Side-chain replacements in a minibinder against a phosphohistidine phosphatase

The target was a phosphohistidine phosphatase from Bacteroidota, or possibly one domain of it, with this sequence: MKRIIFMRHGKAEAHNTGLPDYERSLTAKGKSLSHLMAGKLKEKINNPGLLISSPAFRALETALIFALEYDIKPESILLRSDLYFRFNEKTMLQILKSDAMHTDSVVFFGHDPSFTNLANYLSREIVGDVPKSGIVCLSFDIKQWDEAVKGSGIPELIFVP

Its largely helical site was paired with a three-helix minibinder of 63 residues, which served as the first running best: MEKFMKRYEKRLSRFLERFKEEYGLSDSEPEHLFEAMVKAKKEMYDYFKENDPEIFEELFKPI

Backbone model:
């Protein structure tokens, strides 16, 4: 059994003069909800697997909060720029087959619309939008990551703030 | 690129330091993340400079 978990970054500070989008960090609300949602997942899933994050500050901060809740070392978080600007079923599969080759569970930290699109693409039933700080956990009765195709995932857990 | 990266690295250092202080992390734990973030930023700089000038301006505007 394999698992793909999508956690969309929490609420970020609004655009300010001179601050690039990539460098916007979480608001206090974004931090609080990310702690809450990670805690809710921890109550259901002991071992979330490999953490892979977009390098945007807001996504990495969400991943760091998640890692803290799970007592996972921050240096184990993998950064993949694909999650920021070109995350789709093809690039997701390439990441799964390389970075996650020896693991059965992955948590992606990233952005919409890609997270909503991928969660609904993979799930056997429509799971809706993935909101900021939201979590969608899909389980797959598969042996290899390349078997994670359209409609092959079971929406095991959905947490919306 | 050198001027932009110096500004980015300074912001990245403050970002990681704030998180480290807020959550009581050891001094060594975010060091790997700093290097990984710098690598990722350079990859995006090269990609967007060649492929998408509008996004390039958004990602790499000065602070």
């Amino acid at each position: 059994m394999k698992r793909i978990i999508f956690m969309r970054h929490g609420k970020a500070e609004a655009h300010n003069t001179g601050l690039p989008d990539y460098e916007r960090s979480l608001t206090a609300k974004g931090k609080s909800l990310s702690h809450l949602m990670a805690g809710k997942l921890k109550e259901k899933i002991n071992n979330p697997g490999l953490l892979i994050s977009s390098p945007a500050f807001r996504a990495l901060e969400t991943a760091l909060i998640f890692a803290l809740e799970y007592d996972i070392k921050p240096e184990s978080i993998l950064l993949r720029s694909d999650l920021y600007f070109r995350f789709n079923e093809k690039t997701m599969l390439q990441i799964l087959k390389s970075d996650a080759m020896h693991t059965d569970s992955v948590v992606f930290f990233g952005h919409d619309p890609s997270f909503t699109n991928l969660a609904n693409y993979l799930s056997r039933e429509i799971v809706g939008d993935v909101p900021k700080s939201g979590i969608v956990c899909l389980s797959f009765d598969i042996k290899q990551w390349d078997e994670a195709v359209k409609g092959s995932g079971i929406p095991e857990l959905i947490f919306v703030p | 690129m050198e001027k932009f990266m110096k500004r980015y690295e300074k912001r990245l250092s403050r970002f990681l330091e704030r998180f480290k202080e807020e959550y009581g992390l050891s001094d060594s734990e975010p060091e790997h993340l700093f290097e990984a973030m710098v690598k990722a930023k350079k990859e995006m700089y090269d990609y967007f400079k060649e492929n998408d000038p509008e996004i390039f301006e958004e990602l790499f505007k000065p602070i």

The binder's first helix lay along target Tyr22, Glu23, Phe57, Glu61, Leu64 and Leu68, while its second crossed target Pro55, Pro74, Leu79, Tyr84 and Phe85. All structures and outcomes described here were computed from a model and, though plausible, have not been verified by measurement.

1. The replacement Tyr47Gln altered a second-helix residue that rested on target Phe85. Under it, predicted affinity hardly moved, and the running best stood. Glutamine also lay against Phe85, suggesting that this contact did not require a ring.

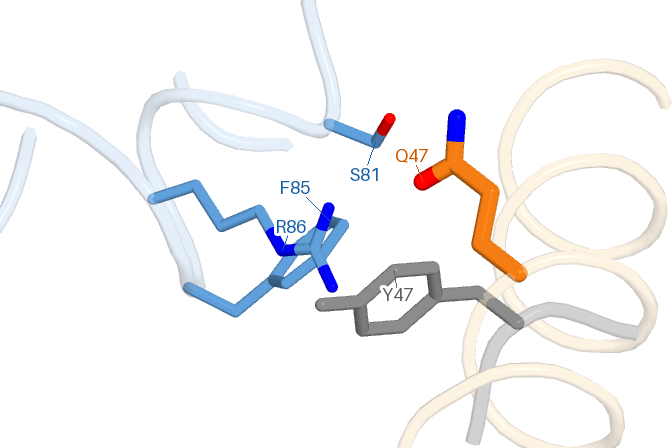
Tyr47Gln, with the old side chain in gray, the new in orange, and target Ser81, Phe85 and Arg86 in blue. Throughout, dashed lines are the polar contacts of just the one model drawn; the text goes by what most predictions agree on, which may be fewer bonds.

2. Leu33Ala shortened a second-helix side chain that grazed target Leu60, Leu64, Pro74 and Leu79. As a variant of the running best, it was predicted to be a far weaker binder and was dropped. No reliable bound arrangement emerged. The leucine may have filled space between the binder's helices and the target's nonpolar surface.

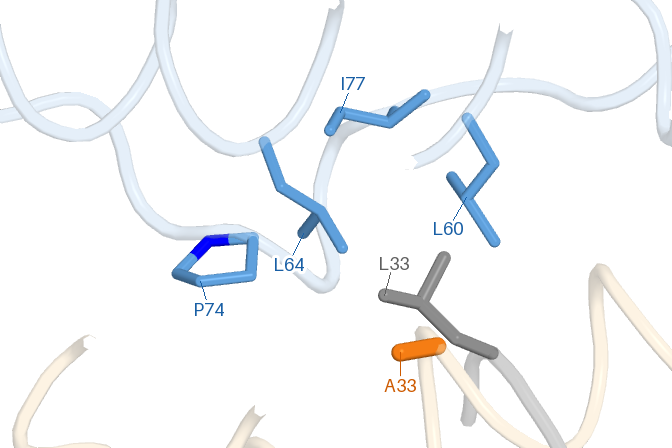
Leu33Ala, superimposed on the earlier complex, with target Leu60, Leu64, Pro74 and Ile77.

3. Phe15Glu put an acid in place of a first-helix ring lying against target Phe57 and Glu61. After it, the binder showed a large loss in predicted affinity, and phenylalanine stayed. The mutant could not be placed with confidence. A carboxylate would probably be costly to bury beside Phe57 and be repelled by Glu61.

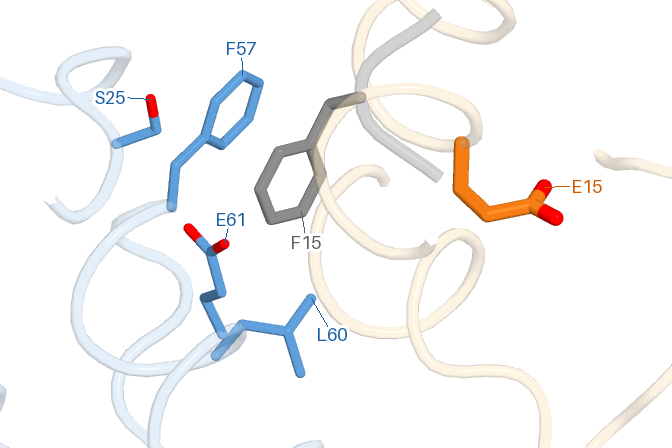
Phe15Glu, superimposed on the earlier complex, with target Ser25, Phe57, Leu60 and Glu61.

4. Tyr8Ala removed a first-helix ring that met target Tyr22, Glu23 and Phe57. For the modelled complex, this was a strongly affinity-reducing change and was discarded. Alanine only brushed Glu23. Binder Lys41 gained a hydrogen bond to target Tyr22 and a salt bridge to Glu23, but these apparently could not make up for the ring's broad contact.

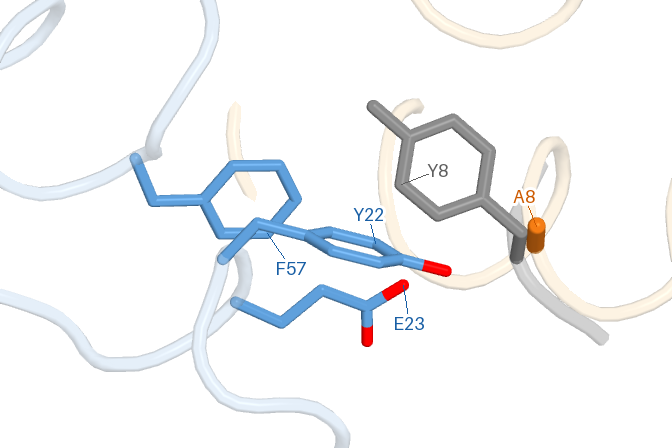
Tyr8Ala beside target Tyr22, Glu23 and Phe57.

5. Tyr47Phe took the hydroxyl from the ring resting on target Phe85. Here, predicted binding was essentially unaffected, and tyrosine was retained. Phenylalanine kept the contact, so the hydroxyl seemed dispensable.

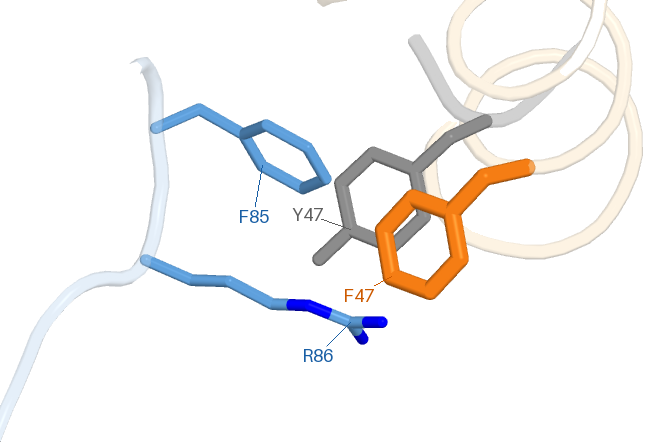
Tyr47Phe beside target Phe85 and Arg86.

6. Glu58Pro changed a third-helix residue that lightly touched target Pro20 and Asp21. Under this replacement, computed affinity stayed about level, leaving the running best in place. Proline made no lasting target contact, and the glutamate had probably contributed little.

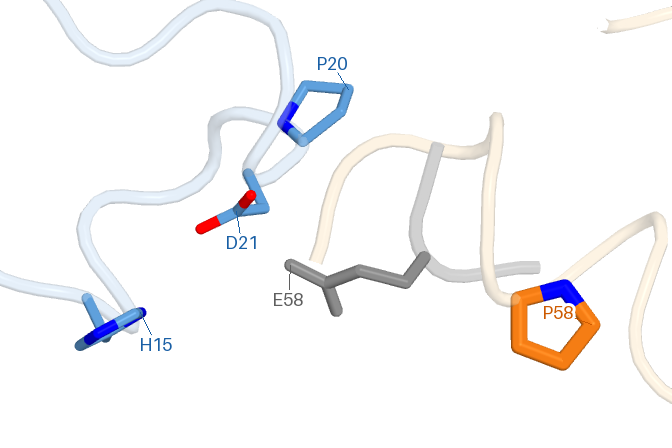
Glu58Pro with target His15, Pro20 and Asp21.

7. Ile63Asn placed an amide at the binder's terminal residue, which skimmed target Gly18 and Pro20. The mutant was predicted to bind about as well as the running best and was not adopted. Asparagine kept only a faint contact with Gly18, consistent with a peripheral position.

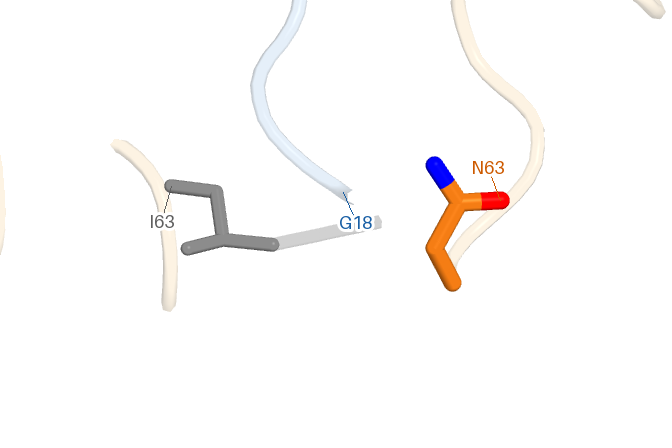
Ile63Asn near target Gly18, with the old binder superimposed on the new complex.

8. Leu59Phe enlarged a third-helix residue that leaned on target Tyr84. Afterward, the binder showed approximate parity in predicted affinity with the running best, and leucine stayed. The new residue formed a backbone hydrogen bond with target Tyr22 instead, perhaps an even trade.

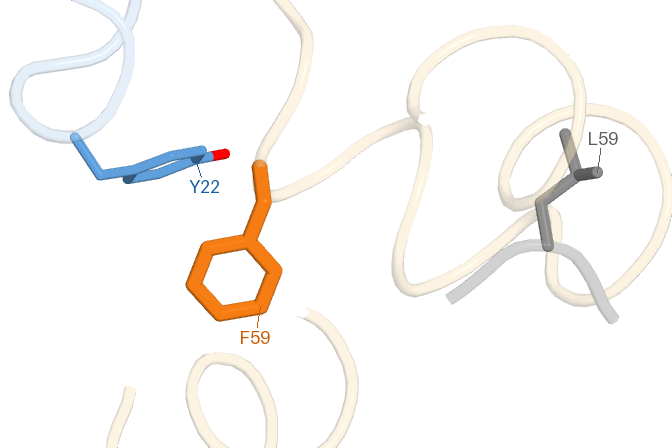
Leu59Phe near target Tyr22, with the old binder superimposed on the new complex.

9. Ile55Met exchanged a branched third-helix residue, which had no persistent target contact, for a more flexible one. For the modelled complex, this was an affinity-enhancing change, and the mutant became the running best. Methionine had no persistent contact either, so the contacts did not explain the gain.

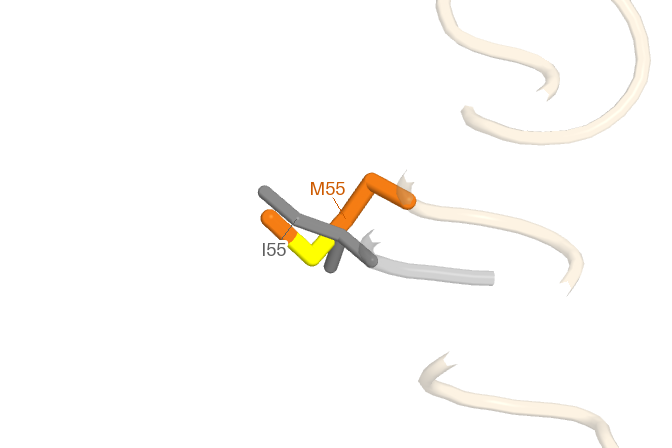
Ile55Met, with no target residue near enough to be drawn.

10. Glu29Gln neutralized a second-helix residue that, in the new running best, just reached target Pro74 and Glu75. Predicted binding was little affected, and glutamate remained. Glutamine settled against Pro74 and hydrogen-bonded to Glu75, but such a bond may merely replace one to water.

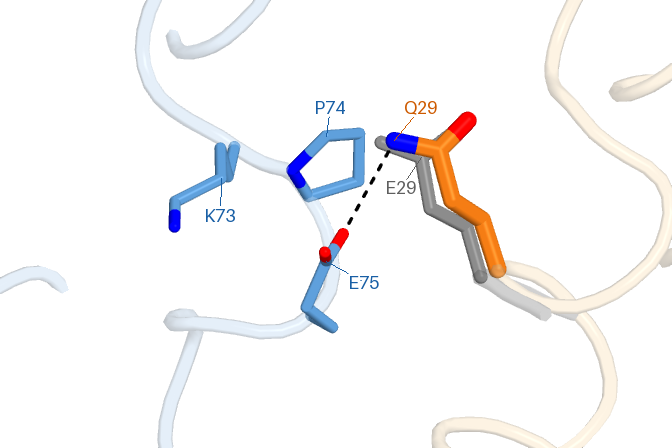
Glu29Gln with target Lys73, Pro74 and Glu75.

11. Leu16Lys introduced a charge at a first-helix position without sustained target contact. Under it, predicted affinity moved downward, and leucine was kept. Lysine did not engage the target either, while binder Tyr23 lost a hydrogen bond to target His35 and binder Met37 left target Pro55. The charge may have disturbed the binder's own packing.

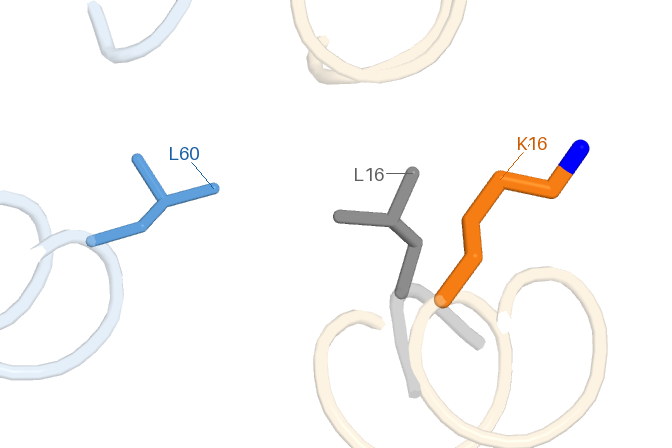
Leu16Lys near target Leu60.

12. Tyr23Asp replaced a first-helix ring that hydrogen-bonded to target His35 and lay against both His35 and Leu68. As a variant of the running best, it was a much weaker binder in the model and was set aside. Aspartate held no target contact, and the binder sat differently, suggesting that the ring had helped to position it.

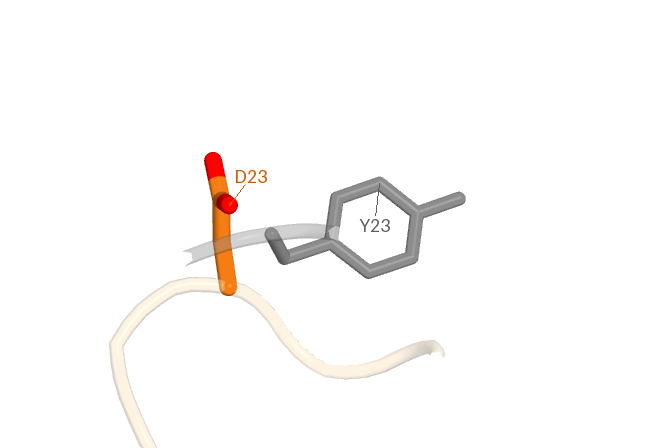
Tyr23Asp, with the old binder superimposed on the new complex and no target residue near enough to be drawn.

13. Phe19Leu put a smaller nonpolar side chain at a first-helix position touching target Leu64. After it, the binder showed a gain in predicted affinity and became the running best, retaining Met55. Leucine met target Glu61 as well as Leu64. Binder Tyr23 now touched both, and its hydrogen bond moved from target His35 to Glu61. The smaller residue probably made room for this rearrangement.

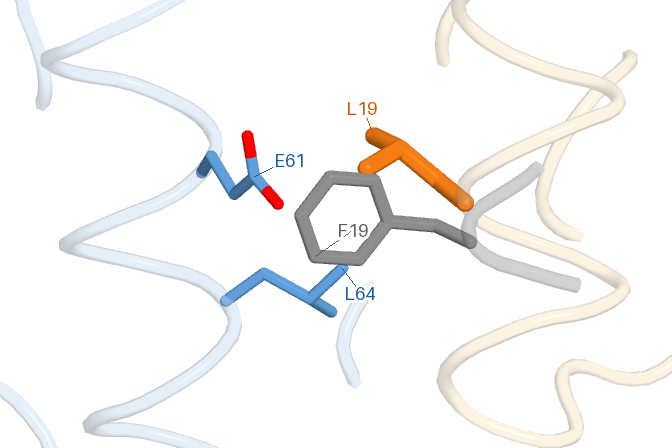
Phe19Leu beside target Glu61 and Leu64.

14. Lys41Ile exchanged a charged second-helix residue lying on target Tyr22 for a branched hydrocarbon. For the complex, this was computed to be an affinity-enhancing change, and it joined Met55 and Leu19 in the running best. Isoleucine kept the contact, while binder Leu59 and Phe60 also closed on Tyr22, the former adding a backbone hydrogen bond. A less polar pocket likely suited the target's ring.

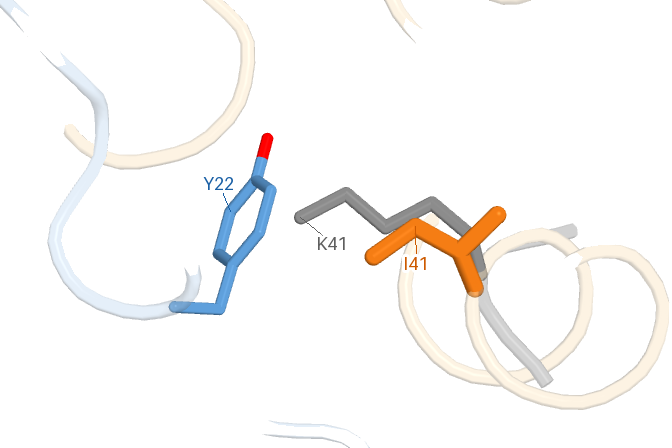
Lys41Ile beside target Tyr22.

15. Arg18Tyr altered a first-helix residue that formed a salt bridge with target Glu61 but lay near the like charge of target Lys31. In this case, expected binding scarcely changed, and arginine stayed. Tyrosine hydrogen-bonded to both and rested on Glu61, plausibly offsetting the lost ion pair.

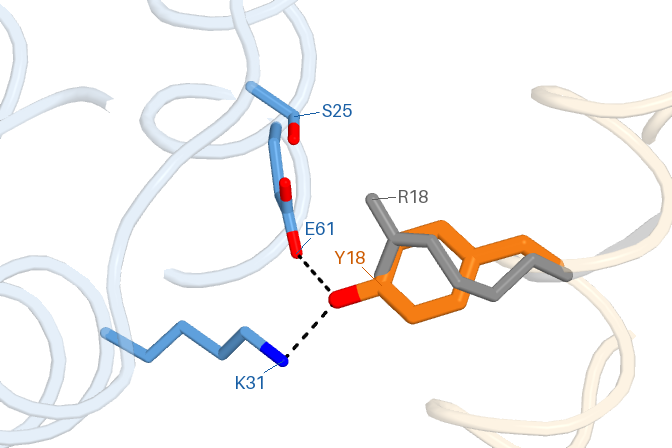
Arg18Tyr with target Ser25, Lys31 and Glu61.

16. Phe15Leu substituted an aliphatic side chain for the ring on target Phe57. Under it, modelled affinity fell, and the running best stood. Leucine still reached Phe57, but binder Tyr23 lost its hydrogen bond and packing with target Glu61. Taken with Phe15Glu, this suggested that the position needed the ring's size or shape as well as its nonpolar character.

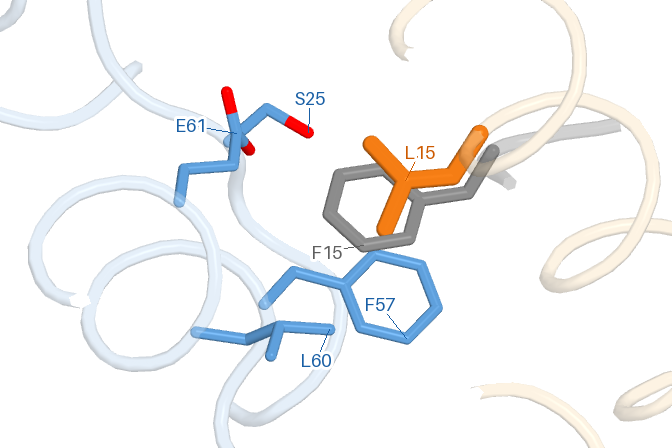
Phe15Leu with target Ser25, Phe57, Leu60 and Glu61.

17. Glu22Asp shortened a first-helix acid that paired with target Lys31 and sat close to the negative charge of target Glu61. The mutant was predicted to be about as effective a binder as the running best and was not carried forward. Aspartate remained near Glu61 but lost the salt bridge, which had apparently been worth little.

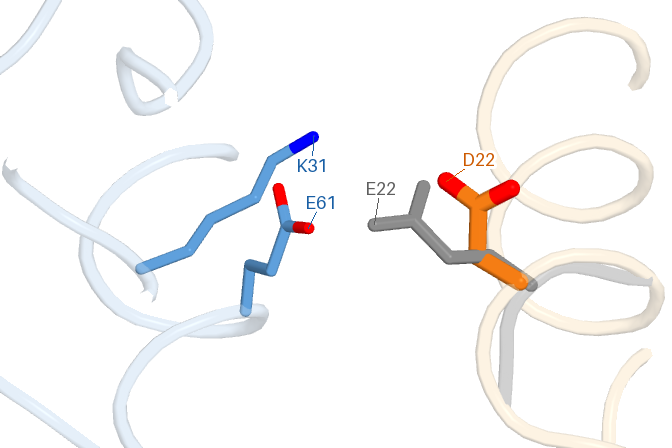
Glu22Asp with target Lys31 and Glu61.

18. Phe48Trp enlarged a second-helix ring that abutted target Phe85. After it, predicted affinity was roughly at parity with the running best, which was retained. Tryptophan reached target Arg86 as well, but binder Met44 and Tyr47 lost their hold on Phe85, so the contacts seemed mainly to have been redistributed.

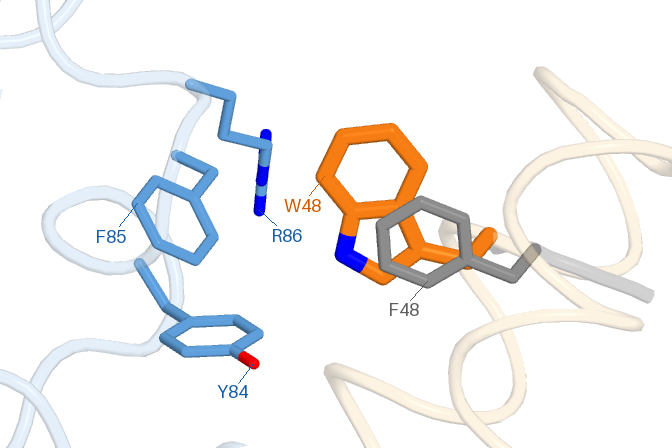
Phe48Trp with target Tyr84, Phe85 and Arg86.

The best design overall combined Ile55Met, Phe19Leu and Lys41Ile. It had a confidently modelled interface and was predicted to bind far better than the starting design. Its sequence was: MEKFMKRYEKRLSRFLERLKEEYGLSDSEPEHLFEAMVKAIKEMYDYFKENDPEMFEELFKPI

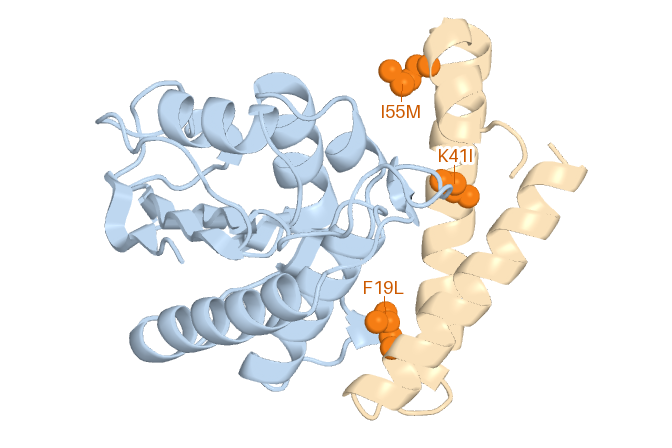
The whole final complex, with the target in pale blue, the binder in pale orange, and side chains that differ from the start as orange spheres.

Against this target, the predictions favored aromatic side chains along the binder's first helix: Tyr8 and Phe15 around target Phe57, and Tyr23 beside target Glu61 and Leu68, with the smaller Leu19 between Phe15 and Tyr23. They also favored nonpolar Ile41 against target Tyr22 and, for unexplained reasons, methionine at binder position 55. Binder Met37 and Met44 made broad contacts but were never varied.

The predictions disfavored cutting binder Tyr8 or Leu33 back to alanine, reducing Phe15 to leucine, and placing an acid at positions 15 or 23 or lysine at 16. Binder positions 18, 22, 29, 47, 48, 58, 59 and 63 tolerated the replacements tried without clear benefit. On the whole, predicted affinity appeared to depend more on well-fitted aromatic and nonpolar side chains than on any single salt bridge or added hydrogen bond.